# Designing a minibinder for enamine/imine deaminase

The target is enamine/imine deaminase from Gammaproteobacteria.

Target sequence: MSIKRNNPKPRLADSVEYSGLVYLSGQVPNDLTGDITQQTKDVFAKIDSLLAASNSDKTRILSAQVWIKDIKRDFADFNAVWESWMPIENSPARAAVEANMAREQVLVEIMVIAAQA

Starting binder sequence: SKKELRNIRENLRLTAKNMVDDNQSLEAFMKVVKVYVKGLSPEDQSEVEKQMKALFKKYQKEYEARQAAKNQ

Every structure and every effect on binding described here is inferred by computation, not observed in an experiment.

## The middle of helix 1 and the face of helix 2

What happens when T15M puts methionine into the binder's first helix? Predicted binding is sharply reduced. The original threonine rests against the target's D48 and hydrogen-bonds to it, whereas the methionine variant cannot be placed reliably on the target. Methionine both removes the hydroxyl and lengthens the side chain, so this round cannot separate polarity from size. The starting design remains the current lead.

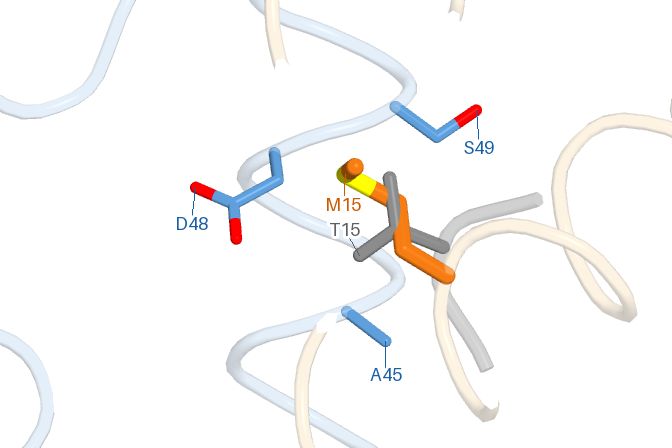
T15M is shown with the old side chain in gray, the new one in orange, and target residues A45, D48 and S49 in blue. Only one of the repeated predictions is pictured each time, with dashes for its possible hydrogen bonds; the discussion ignores those that don't recur across predictions.

How does the binder fare with V35Y in its second helix? It comes out behind in the prediction, and valine stays. V35 lies against the target's D57 and K58, while tyrosine hydrogen-bonds to D57 and trades K58 for T59. Elsewhere, binder V32 meets target D48, but binder T15 loses its hold on that aspartate and binder N18 loses its hydrogen bond to the backbone of target A45. The larger ring may shift the binder, making local contacts at the expense of helix 1.

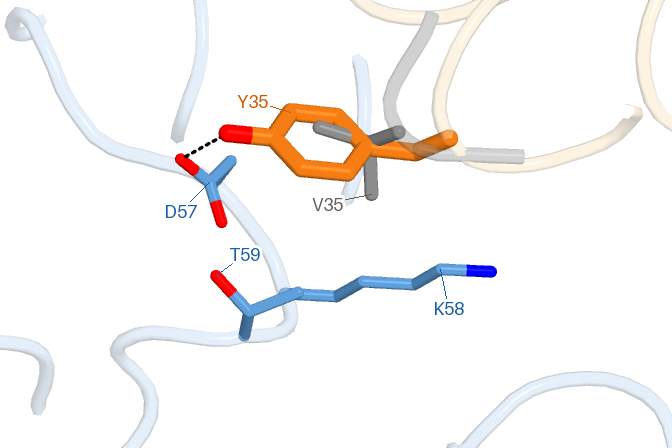
V35Y appears beside target residues D57, K58 and T59.

What does V32H, a turn earlier in helix 2, do? It is predicted to diminish binding greatly and is discarded. The valine only grazes the target's A52, yet with histidine there is no dependable model of the complex. So light a contact does not explain the loss, though a larger, more polar ring may fit poorly here.

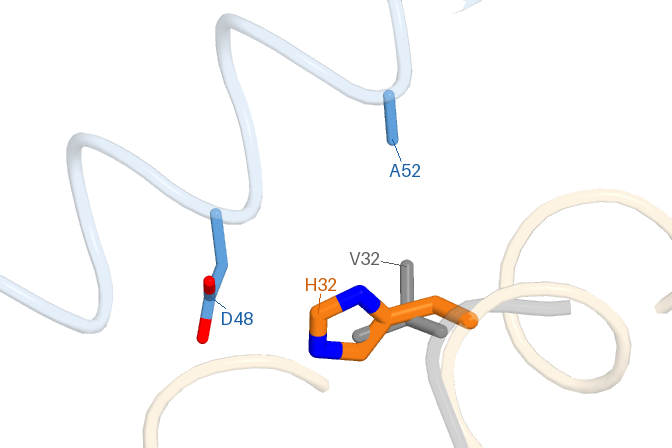
V32H is overlaid on the earlier design's pose, with target residues D48 and A52.

How does Y36R, exchanging an aromatic ring in helix 2 for a positive charge, turn out? It falls far behind the current lead in the prediction. Y36 hydrogen-bonds to the target's D48 and W85 and nestles against both, as well as K58. Arginine could in principle pair with an aspartate, but the variant finds no convincing position on the target. Its flexible chain is probably a poor replacement for a rigid ring carrying a hydroxyl, and tyrosine is retained.

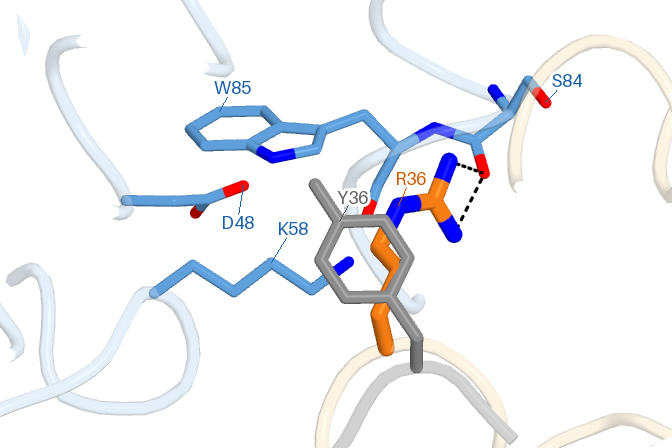
Y36R is drawn with target residues D48, K58, S84 and W85.

What about a hydrophobic side chain at the same position, Y36I? Predicted binding is again greatly reduced, so the current lead stands. Isoleucine cannot make tyrosine's hydrogen bonds to target D48 and W85, and the binder's placement becomes uncertain. Taken with the arginine result, this suggests that the site depends on tyrosine's combination of reach, flat surface and polar tip.

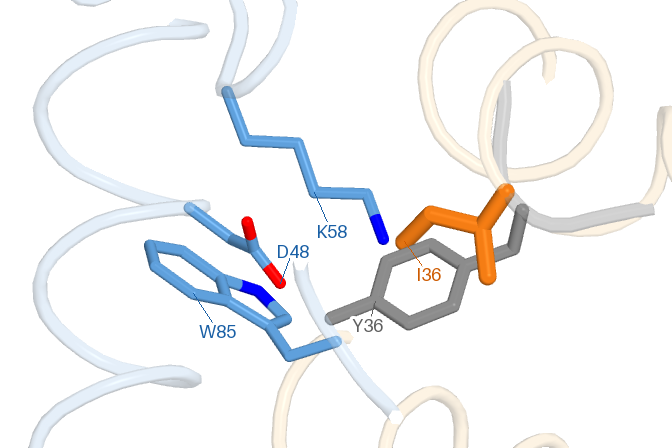
Y36I is superimposed on the earlier design's pose, with target residues D48, K58 and W85.

Does K31R, swapping one positive residue for another in helix 2, matter? Predicted binding is improved, and this design becomes the current lead. Neither lysine nor arginine keeps a lasting contact with the target, so the interface contacts offer no explanation. An effect on the binder's own helix is possible but unproven.

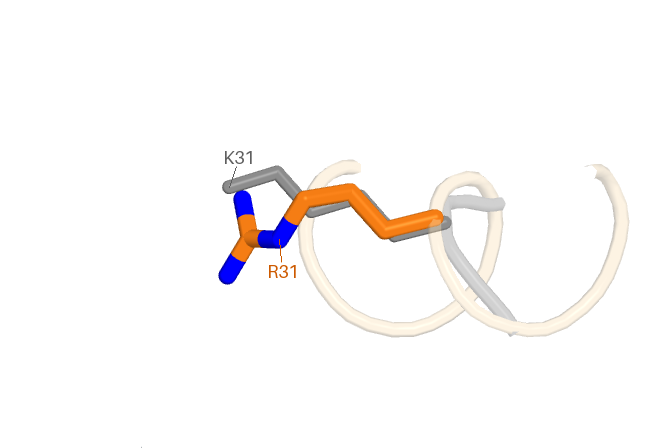
K31R is shown with no target residue near enough to draw.

## The end of helix 1 and the adjoining loop

What follows from D22L, near the end of the binder's first helix? The substitution is predicted to diminish binding severely and is dropped. Aspartate merely brushes the target's S49 and A53, but the leucine variant has no reliable bound arrangement. One possible reading is that this position at the rim is partly exposed to water and suits a polar side chain.

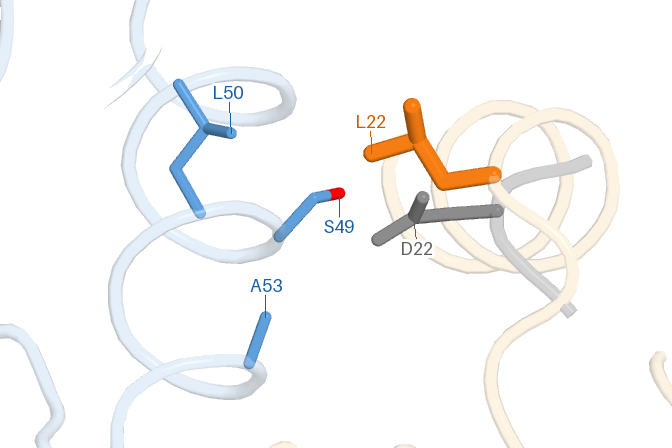
D22L is pictured near target residues S49, L50 and A53.

How does the binder's loop respond to Q24L? The design comes out far behind in the prediction, and glutamine stays. Q24 hydrogen-bonds to the backbone of target S49 and A53 and to the S49 side chain, while also leaning on A53. Leucine has similar bulk but no amide to form those bonds, which probably explains why the complex can no longer be modelled with confidence.

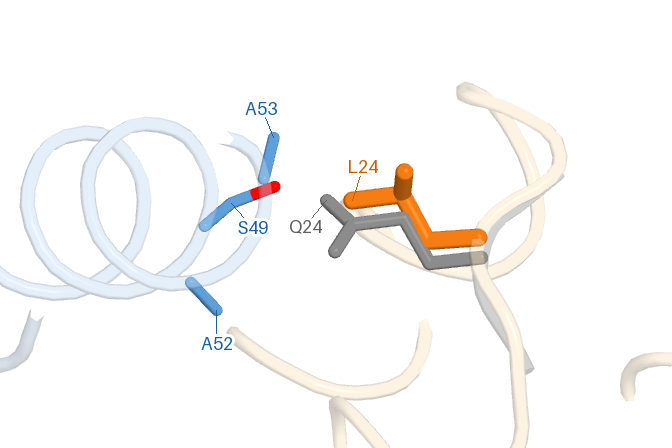
Q24L appears with target residues S49, A52 and A53.

What is the effect of M19K, back in helix 1? Predicted binding is strongly reduced, leaving the current lead as it is. Methionine covers the target's S49 and A52, while lysine leaves the binder without a trustworthy placement. Both side chains are long and flexible, so charge is the likely difficulty: serine and alanine offer no opposite charge to offset partly burying a lysine.

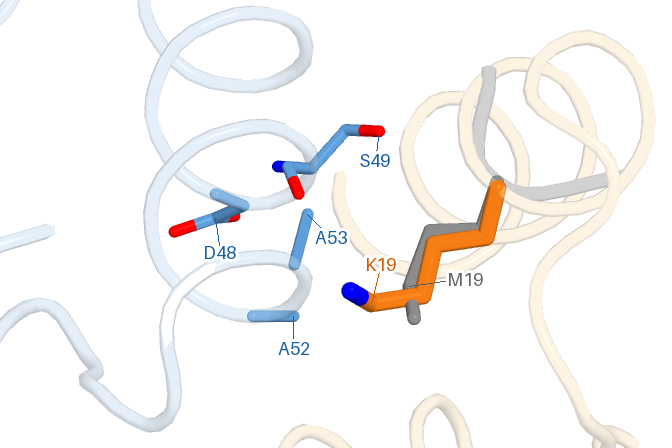
M19K is laid over the earlier design's pose, with target residues D48, S49, A52 and A53.

## Along the face of helix 1

What does N11M bring to the earlier part of helix 1? It is predicted to boost binding and joins K31R in the current lead. Asparagine only skims the target's K41 and W85, whereas methionine settles against K41, F44 and A45. The hydrocarbon stem of that lysine, the phenylalanine ring and the alanine methyl form a nonpolar patch, which a longer hydrophobic side chain appears to cover better than a short amide.

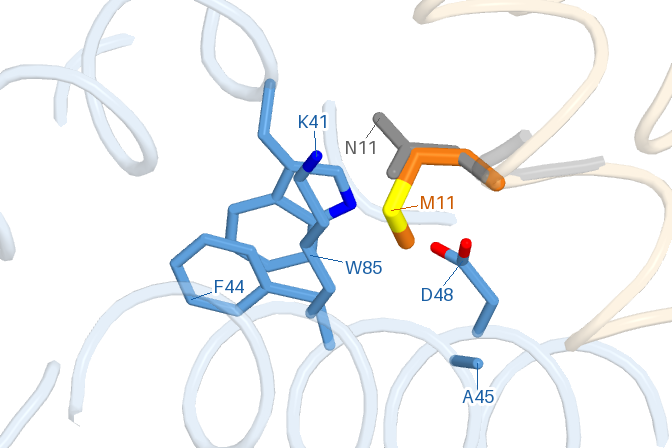
N11M is shown among target residues K41, F44, A45, D48 and W85.

How does L14W, one helical turn further on, compare with the current lead? It comes out far behind in the prediction and is set aside. Leucine touches the target's K41, and tryptophan reaches D42 as well. Binder N18 now rests on target A45 and K46 but loses its hydrogen bond to the A45 backbone. Binder M19 also parts from target A52, and binder Q24 gives up its bond to the backbone of target A53. The bulky ring seems to disturb the fit all the way to the loop.

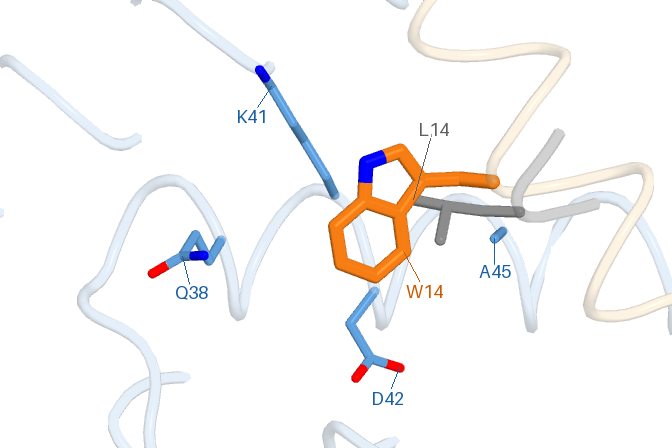
L14W is drawn beside target residues Q38, K41, D42 and A45.

What happens when D22Q places a neutral amide near the end of the helix? Predicted binding is essentially unchanged, so the current lead keeps aspartate. Where D22 makes only glancing contact with target A53, glutamine hydrogen-bonds to target S49. Binder T15 also gains contact with that serine, but binder Q24 loses its bond to the serine's side chain, so the changes may cancel. Alongside D22L, this suggests that polarity matters more here than negative charge.

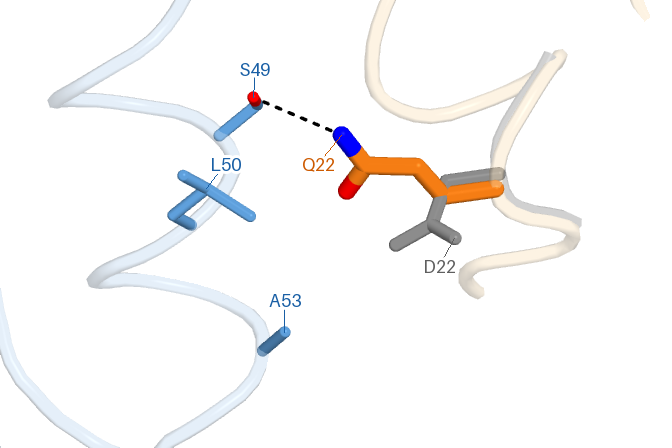
D22Q appears next to target residues S49, L50 and A53.

What comes of T15S, which removes a methyl group from the middle of helix 1? Predicted binding is greatly reduced, and the substitution is not kept. Serine preserves the hydrogen bond to target D48 but loses threonine's close fit against it. Although binder V32 gains contact with that aspartate, binder M11 loses target A45 and binder M19 loses target A52. The hydroxyl alone appears insufficient to seat the helix.

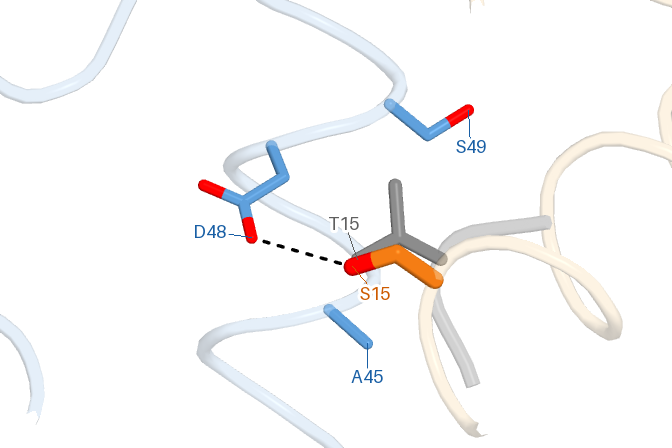
T15S is pictured with target residues A45, D48 and S49.

And what of T15V, which replaces threonine's hydroxyl with a methyl group? This design comes out ahead in the prediction and becomes the current lead. Valine gives up the hydrogen bond to target D48 but fits against both A45 and D48. With longer methionine and smaller serine both faring much worse than threonine, the likely requirement is a compact, branched shape. Even beside a charged target residue, filling the space can count for more than a hydrogen bond.

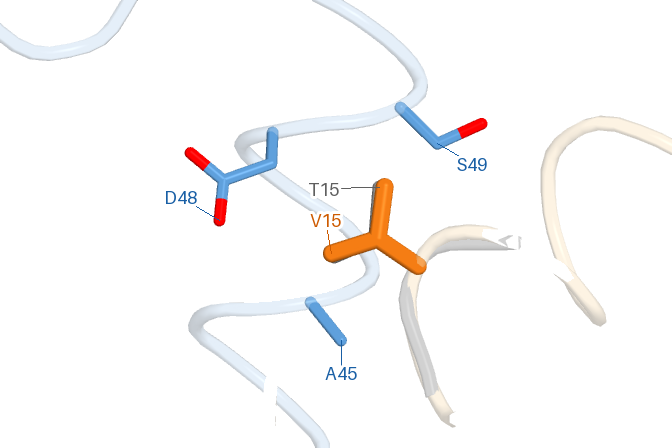
T15V is shown against target residues A45, D48 and S49.

Where does L14M, with its unbranched hydrophobic chain, leave the design? Predicted binding is about the same, and leucine stays. In the current lead, L14 lies against the target's K41 and A45, and methionine does likewise. Set beside the tryptophan round, this suggests room for a medium-sized nonpolar side chain but not for a large ring.

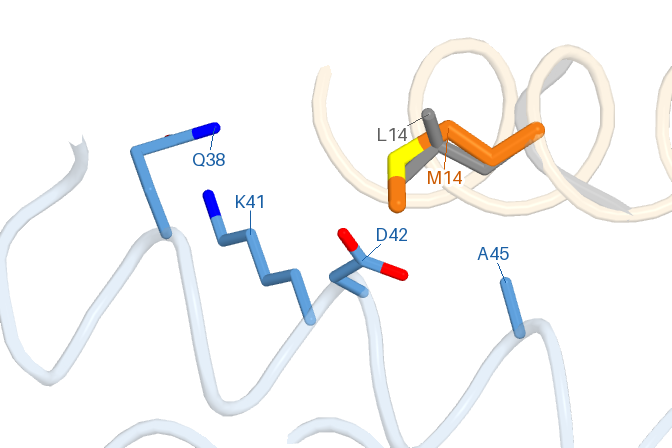
L14M appears with target residues Q38, K41, D42 and A45.

Does E10D, shortening an acidic side chain in helix 1, make a difference? The variant is roughly level with the current lead in the prediction and is not carried forward. Glutamate lies along the target's K41 and forms a salt bridge with it, while aspartate makes no persistent contact with the target. The salt bridge therefore seems to contribute little, as is common for charge pairs exposed to water.

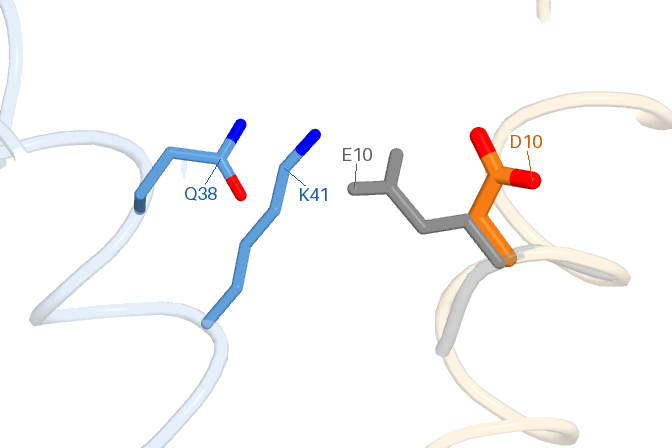
E10D is drawn with target residues Q38 and K41.

## The whole interface

The best design overall is N11M+T15V+K31R, whose predicted binding is greatly improved over the start and whose interface is modelled with confidence.

Final binder sequence: SKKELRNIREMLRLVAKNMVDDNQSLEAFMRVVKVYVKGLSPEDQSEVEKQMKALFKKYQKEYEARQAAKNQ

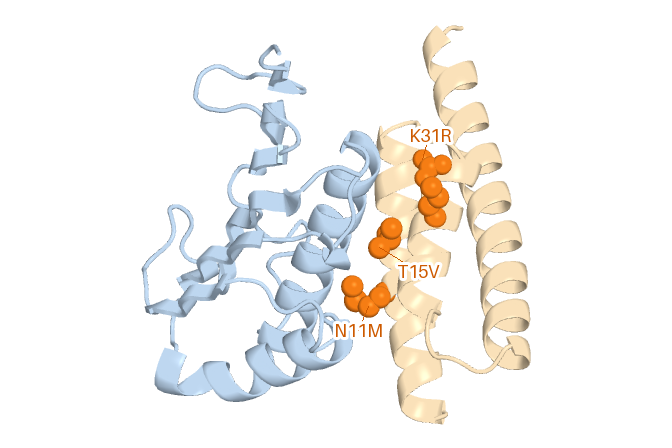
The final complex shows the target in pale blue and the binder in pale orange, with the side chains changed by N11M+T15V+K31R as orange spheres.

The predictions favor a nonpolar stripe along binder helix 1, laid against the target helix that runs through K41 to A53. Methionine at binder position 11 reaches target K41, F44 and A45, and leucine or methionine at 14 covers K41 and A45. Compact, branched valine at 15 fits target A45 and D48, while uncharged methionine at 19 covers S49 and A52.

Around this stripe, they favor keeping particular hydrogen bonds: binder N18 to the backbone of target A45, binder Q24 to target S49 and A53, and binder Y36 to target D48 and W85. Helix 2 does best with valines at 32 and 35, and with arginine at 31 for reasons the contacts leave open. Binder position 22 accepts polar aspartate or glutamine, and the salt bridge from position 10 appears dispensable.

In the binder, the predictions argue against large rings at 14, 32 or 35, a longer or smaller side chain at 15, a positive charge at 19, leucine in place of the polar residues at 22 or 24, and giving up the tyrosine at 36.